# Mutating a minibinder against a bacterial MABP domain-containing protein

The target was a bacterial MABP domain-containing protein: MPNSKLAITNFTIQSIGSAGPQYEHGWEFFPTDLNATVRGNYIYCGFQQGTTDPVTEVNFIAYDGAQSAPIPGWEWSPEDLNKGAKGQYIYMYWRRGNGHKPITSMTFLVTSSSTPPQISGYTQVGCDLNKGAGGEYIWAYYSNTAQPFAFKKELFERA

Starting minibinder: MKHVVFKRKGIIFEVFEVDDEGKKKYQIEVRKPGTRKSLSTKLISEEDFNKNFPKFVEKVIELFQ

In silico complex, binder last:
Amino acid sequence: MPNSKLAITNFTIQSIGSAGPQYEHGWEFFPTDLNATVRGNYIYCGFQQGTTDPVTEVNFIAYDGAQSAPIPGWEWSPEDLNKGAKGQYIYMYWRRGNGHKPITSMTFLVTSSSTPPQISGYTQVGCDLNKGAGGEYIWAYYSNTAQPFAFKKELFERA
Amino acid sequence: MKHVVFKRKGIIFEVFEVDDEGKKKYQIEVRKPGTRKSLSTKLISEEDFNKNFPKFVEKVIELFQ
């Protein structure tokens, strides 16, 4: 299959003062504000796709204090996902290889309940991204199988 | 259908079916590639999704012209 297995090959975190991700050349952005429902910056996760050296693991970790370096063996963004809000300091980490399957998609849910919902084909990962900030809960999910542009024939034929 | 993706007028709609404490709910993610135009809904009850989804799509297409 010459074009079948796109995966996520990189992440970035954009922290900005206005709603809506600012497009950056070479990047796409998930539309969910990871700092939703609290005062602070608007925070968006950007991604790149391809077939070479894909990301295979992701995590989100909360700390009582700001971090100045990634966890050894992991890539990270130095942007606090709670930036400008009260609460814990939260960072996104990822890594590649290690015998794990490529990550093909992510999504983020904003919820009123402390119990993260389930999404078939997705794995919930990391902490509440609003931890300690007093807003709604934000949960991260990844998939090793979902394709963001996969088509369901029956829905597309209704156009 | 757990995760449905479709494109209309250059706008990508993704619909996630979510099991929220045993209740079926939906999140809709929308983006227009190459622009700042995007949005993500909160979780929508099955009733509200079934009632409102076609109008939601029409309104987003208008807004994202």

All structures here were predicted, and every outcome was computed from them rather than measured.

## Round 1: F16S, D19N and E21G

Together, F16S, D19N and E21G had a strongly negative predicted effect, so the starting design remained the template. In the binder's second strand, Phe16 had rested against target Thr107 and Tyr122, and Asp19 had paired backbones with target Gln118, while loop residue Glu21 hydrogen-bonded to target Ser113. The variant could not be placed reliably, and lost aromatic packing was only one possible cause.

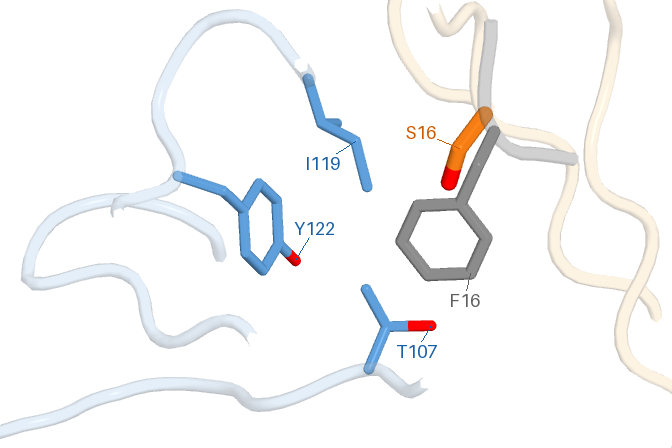
F16S overlaid on the template's pose near target Thr107, Ile119 and Tyr122, with the old side chain gray, the new one orange and target residues blue. Only one of the repeated predictions is pictured each time, with dashes for its possible hydrogen bonds; the text counts only contacts that most of the models share.

## Round 2: F16Y and R36Q

The predicted effect of F16Y with R36Q was strongly negative. Tyrosine added a hydroxyl to the ring facing target Thr107 and Tyr122. Glutamine shortened and neutralized a loop arginine that had reached target Gln22 and the backbone of Gly20. No dependable binding mode emerged to separate their effects.

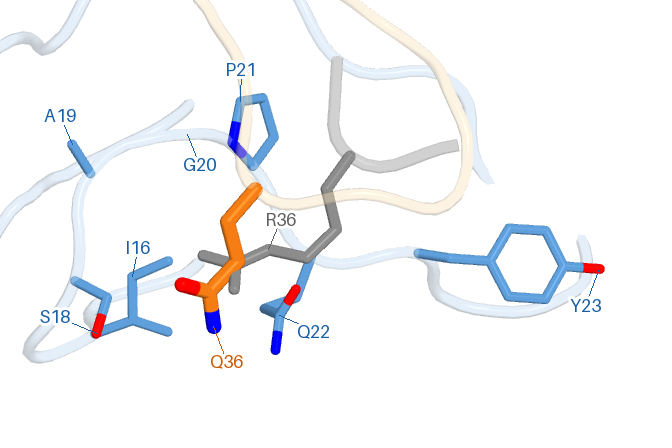
R36Q beside target Ser18, Ala19, Gly20 and Gln22.

## Round 3: E14W and E17I

E14W and E17I, both in the second strand, gave a large negative predicted effect. The glutamates had only grazed target Pro148 and Ile119, respectively. With hydrophobic replacements the binder's placement became uncertain, which such marginal contacts did not explain.

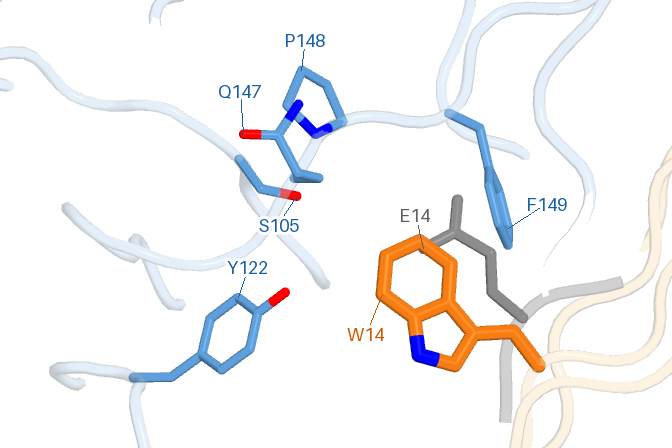
E14W near target Tyr122, Pro148 and Phe149.

## Round 4: Q27M, S40L and K42Y

For Q27M, S40L and K42Y, the prediction was sharply negative. Binder Gln27 had hydrogen-bonded to the backbone of target Phe108, and Ser40 to target Thr32, while Lys42 formed a salt bridge with target Glu136. The variant lacked a convincing orientation, perhaps because the greasier side chains could not reproduce these polar interactions.

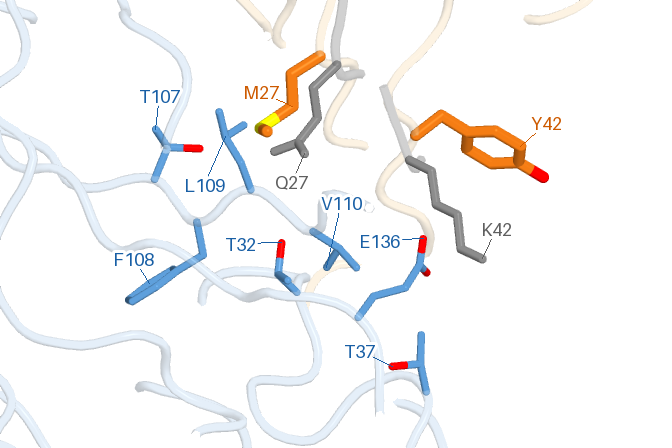
Q27M and K42Y overlaid on the template's pose near target Phe108, Leu109 and Glu136.

## Round 5: E14D and Q27N

E14D and Q27N had a positive predicted effect, and both entered the template. Each shortened a side chain by one methylene. Binder Asp14 made no lasting contact, while Asn27, in the third strand, stayed against target Leu109 but gave up the bond to Phe108. That bond appeared dispensable, though the contacts did not explain the gain.

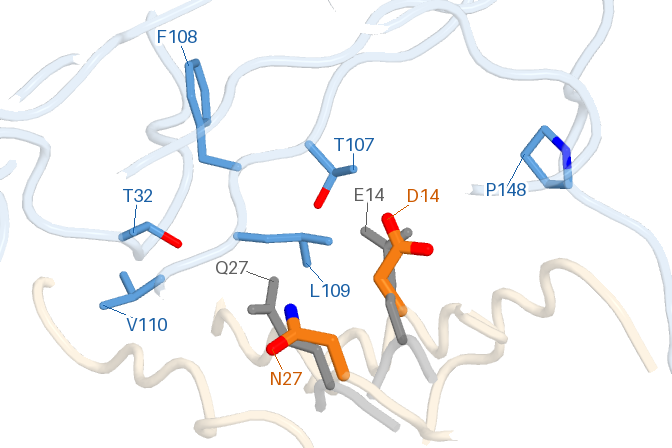
Q27N and E14D with target Phe108, Leu109 and Pro148.

## Round 6: E21D, R31S and S40E

Combining E21D, R31S and S40E produced a strongly negative prediction. Binder Asp21 no longer reached target Ser113 or Thr115, and Ser31 exchanged a salt bridge with target Glu28 for contact with Phe149. Binder Glu40 still hydrogen-bonded to target Thr32. The lost polar contacts or the more negative charge could have been responsible.

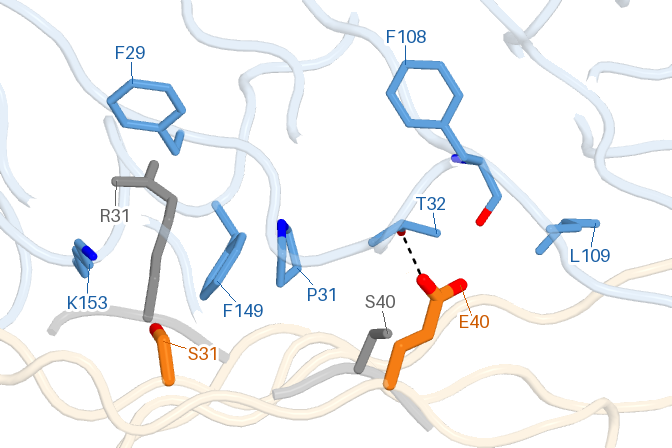
S40E and R31S with target Pro31, Thr32 and Phe149.

## Round 7: V4F and L43A

The predicted effect of V4F and L43A was negative. Binder position 4 made no persistent contact with either side chain, whereas trimming loop residue Leu43 removed its contact with target Thr111. That was the visible loss, but an effect of Phe4 on the binder's fold could not be excluded.

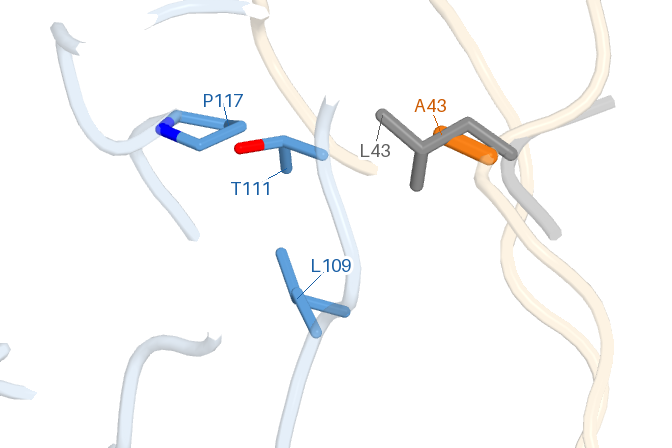
L43A near target Leu109, Thr111 and Pro117.

## Round 8: F16D, E17S and L39A

F16D, E17S and L39A were strongly negative in their predicted effect, and the complex could not be modelled with confidence. Binder Glu17 and Leu39 had only brushed target Ile119 and Pro31. Aspartate put a charge where the binder's Phe16 ring had covered target Thr107 and Tyr122, plausibly a costly exchange because carboxylates resist losing their water.

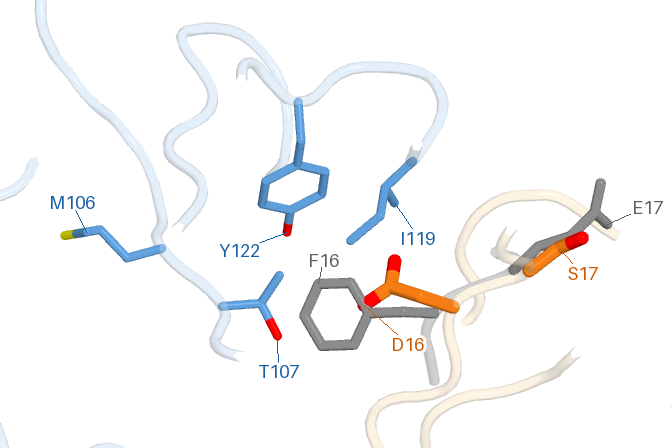
F16D and E17S near target Thr107, Ile119 and Tyr122.

## Round 9: L39I and E58T

L39I with E58T was neutral in the prediction, and neither mutation was kept. Binder Ile39 skimmed target Pro31 as leucine had, and helix position 58 remained without a steady partner on the target.

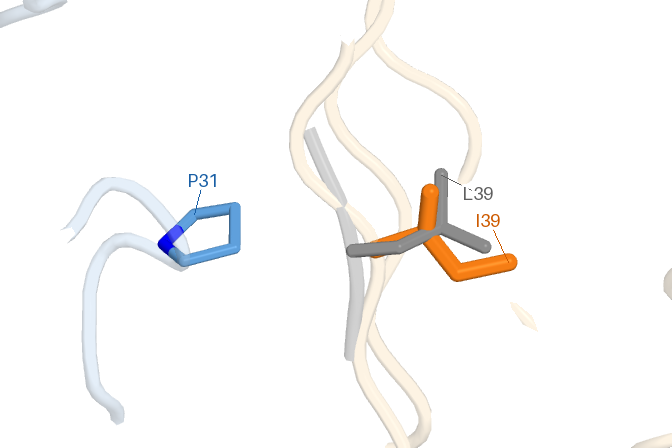
L39I beside target Pro31.

## Round 10: G34H and S38G

A positive predicted effect followed G34H and S38G, and both joined the template. In a binder loop, Gly34 had scarcely reached target Tyr23; histidine lay against it and hydrogen-bonded to target Glu28. Meanwhile, binder Gly38 lost most of serine's contact with target Pro31. A polar ring plausibly suited this aromatic and acidic patch, although neither mutation was tested alone.

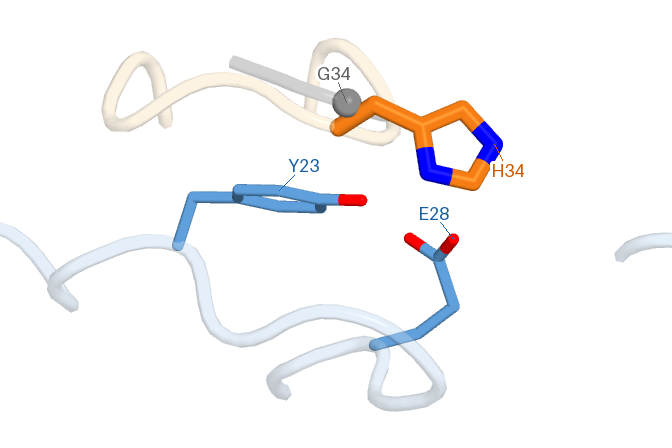
G34H with target Tyr23 and Glu28.

## Round 11: L39T and L43F

With L39T and L43F, the predicted effect was negative. Binder Thr39 met target Pro21 and Pro31, and Phe43 kept leucine's contacts with target Leu109 and Thr111. Despite some gains elsewhere, binder Ser40 lost target Thr32, and Lys42 lost its salt bridge to target Glu136. A local shift may have traded useful polar bonds for less valuable contacts.

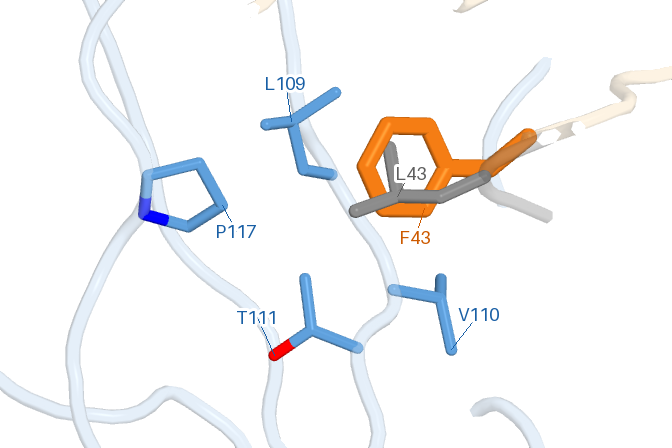
L43F near target Leu109 and Thr111.

## Round 12: D19P and R36M

D19P and R36M had a large negative predicted effect. Proline, which lacks an amide hydrogen and fits strands poorly, lost the backbone bond to target Gln118, and binder His3 lost its bond to target Tyr122. Binder Met36 lay against target Pro21, Gln22, Tyr23 and Phe29, but forfeited arginine's hydrogen bonds to target Ser18, Ala19 and Gly20. The added packing apparently did not compensate.

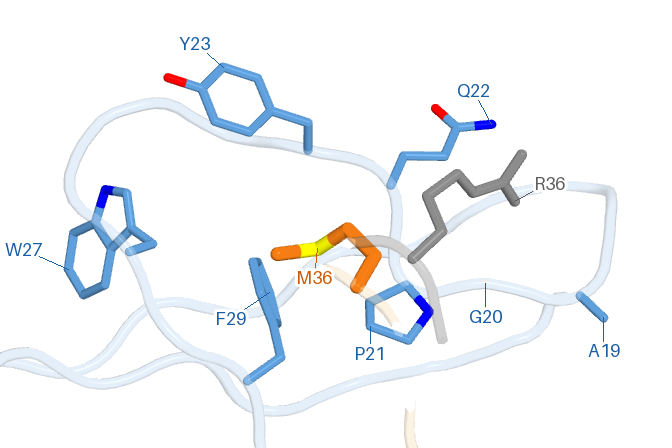
R36M among target Gly20, Pro21, Gln22, Tyr23 and Phe29.

## Round 13: E17H and S40E

The prediction for E17H and S40E was strongly negative. Binder His17 made only glancing contacts, while Glu40, in the fourth strand, lost serine's hydrogen bond to target Thr32. Every variant with a larger residue at binder position 40 had fared poorly, suggesting a preference for a small side chain, though other mutations were always present.

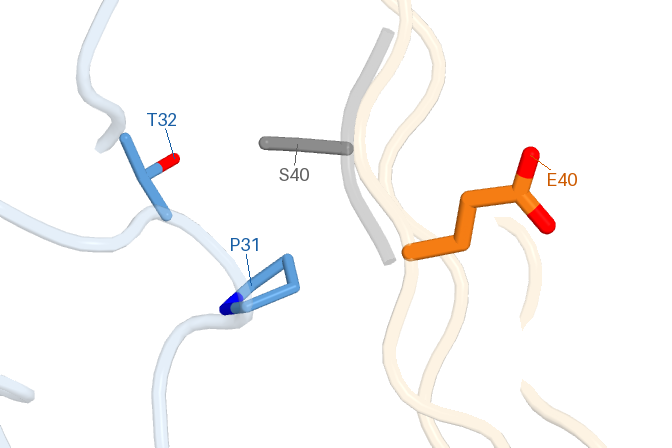
S40E beside target Pro31 and Thr32.

## Round 14: K2S, V5K and V30A

K2S, V5K and V30A gave a positive predicted effect and were carried forward. Binder Ser2 hydrogen-bonded to the backbone of target Ser120, which lysine had only grazed. In the first strand, Val5 had brushed target Phe149, whereas Lys5 rested on target Pro148 and paired backbones with Ala150. Binder position 30 stayed marginal. Firmer anchoring of the binder's amino terminus was a reasonable explanation, with no salt bridge involved.

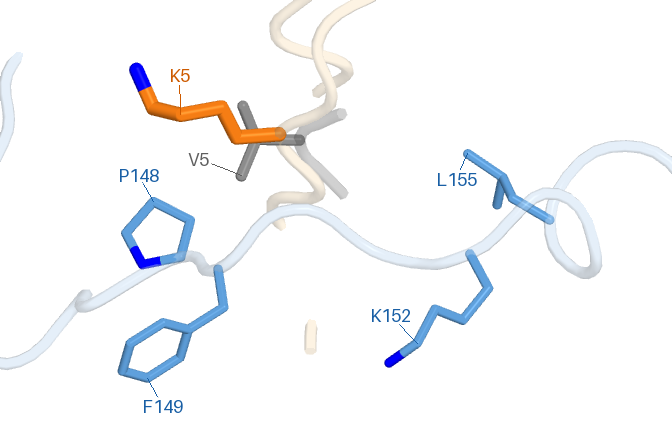
V5K near target Pro148, Phe149, Lys152 and Leu155.

## Round 15: I11V and A30V

I11V and the reversion A30V left the prediction essentially unchanged, so the template stood. Binder position 11 had no regular contact, and position 30 skirted target Pro31 with either side chain. This suggested that alanine had mattered little in the preceding round.

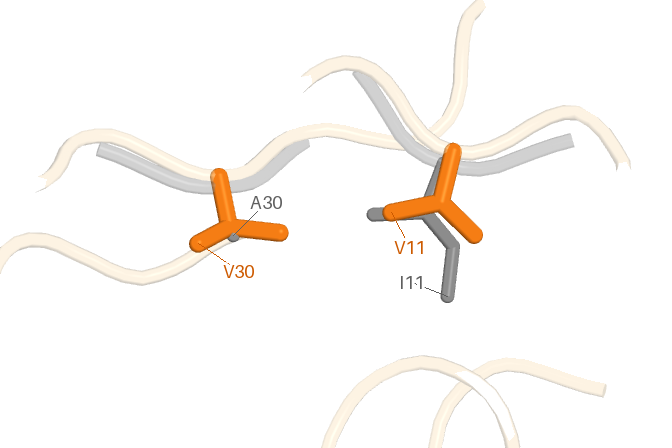
A30V and I11V, with no target residue close enough to be drawn.

## Round 16: S2K and E29Q

The predicted effect of S2K and E29Q was neutral, and neither was adopted. Binder Lys2 stayed against target Ser120 without the hydrogen bond. In the third strand, Gln29 kept glutamate's contacts with target Pro31 and Thr107 and added a bond to the Phe108 backbone. The charge at binder position 29 seemed unnecessary, although gains and losses may have cancelled.

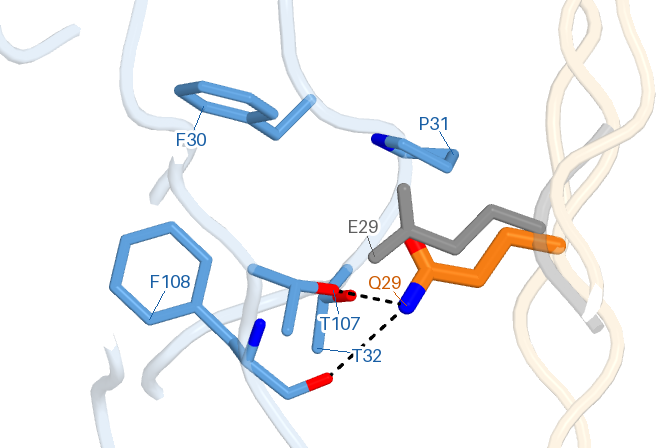
E29Q with target Pro31, Thr107 and Phe108.

## Round 17: F6A, V18K and K42E

F6A, V18K and K42E drew a strongly negative prediction, with no trustworthy arrangement of the complex. Alanine removed the ring that had met target Phe156. Lysine brought a charge to the site where binder Val18 had nestled among target Leu109, Pro117 and Ile119, and glutamate reversed the charge facing target Glu136. Any of these could have been damaging.

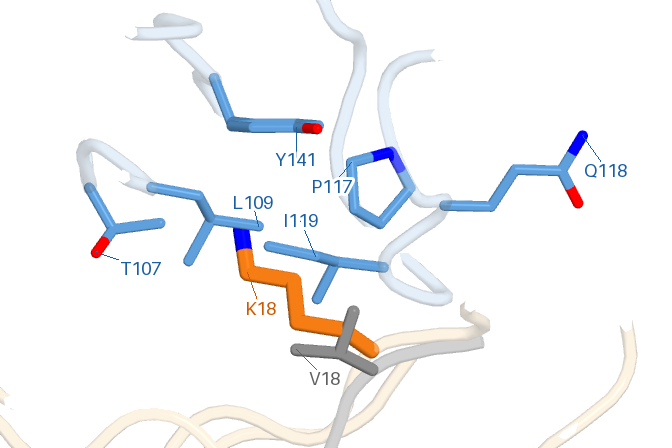
V18K overlaid on the template's pose near target Leu109, Pro117 and Ile119.

## Round 18: D19F and E29F

D19F and E29F made no appreciable difference to the prediction and were not retained. Binder Phe19 preserved the backbone bond to target Gln118, unlike the earlier proline, suggesting that the main chain mattered most there. Binder Phe29 remained against target Pro31 while losing the hydrogen bond to Thr107.

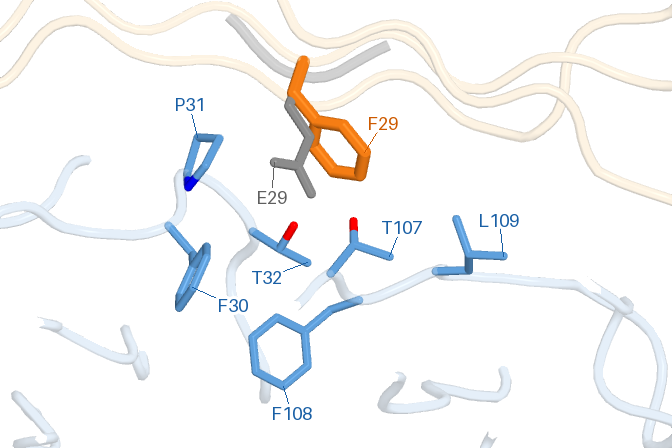
E29F near target Pro31 and Thr107.

## Round 19: F16W, V18S and R36A

For F16W, V18S and R36A, the predicted effect was negative. Binder Trp16 retained target Thr107 and Tyr122 and added Ile119, but Ser18 hardly reached the hydrophobic patch that valine had occupied. Binder Ala36 lost the hydrogen bonds to the target loop from Ser18 to Gly20. These losses probably outweighed any benefit from the larger ring.

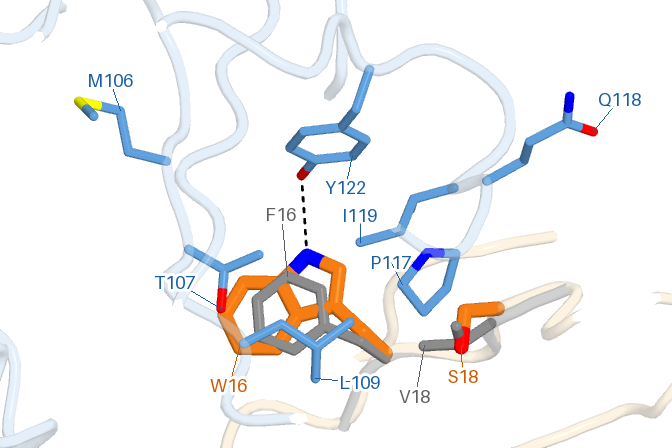
F16W and V18S with target Thr107, Leu109, Pro117, Ile119 and Tyr122.

## The final design and the target's preferences

The best design was the template from round 14, which carried K2S, V5K, E14D, Q27N, V30A, G34H and S38G. It was predicted to be far better than the start, with a confidently modelled interface.

Final sequence: MSHVKFKRKGIIFDVFEVDDEGKKKYNIEARKPHTRKGLSTKLISEEDFNKNFPKFVEKVIELFQ

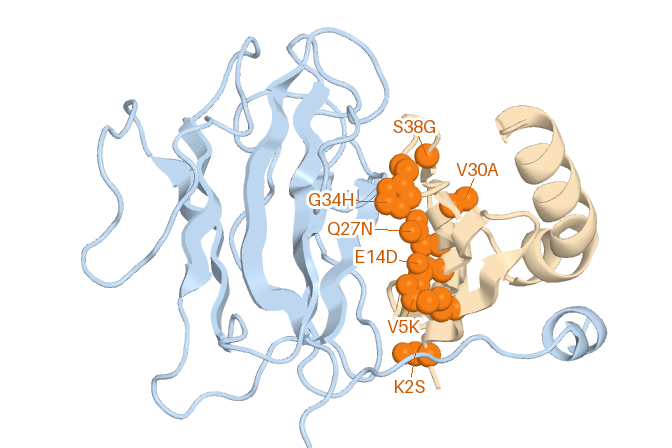
The final complex, with the target pale blue, the binder pale orange and side chains that differ from the start as orange spheres.

The predictions favored a hydrophobic center on the binder's second strand: Phe16 against target Thr107 and Tyr122, and Val18 against target Leu109, Pro117 and Ile119. Binder Phe6 and Leu43 added nonpolar contacts with target Phe156 and Thr111, while binder positions 5 and 19 paired backbones with target Ala150 and Gln118.

Around that center, they favored matched polar groups: Arg36 for the target loop from Ser18 to Gly20, His34 beside target Tyr23, a small Ser40 at target Thr32, and positive charges at positions 31 and 42 opposite target Glu28 and Glu136. Binder positions 2, 29 and 30 tolerated the alternatives tried.

Disfavored designs placed small polar or charged residues in the hydrophobic center, introduced proline at position 19, enlarged position 40, or replaced Arg31, Arg36 or Lys42. Because the mutations always came in groups, each of these preferences remained an inference.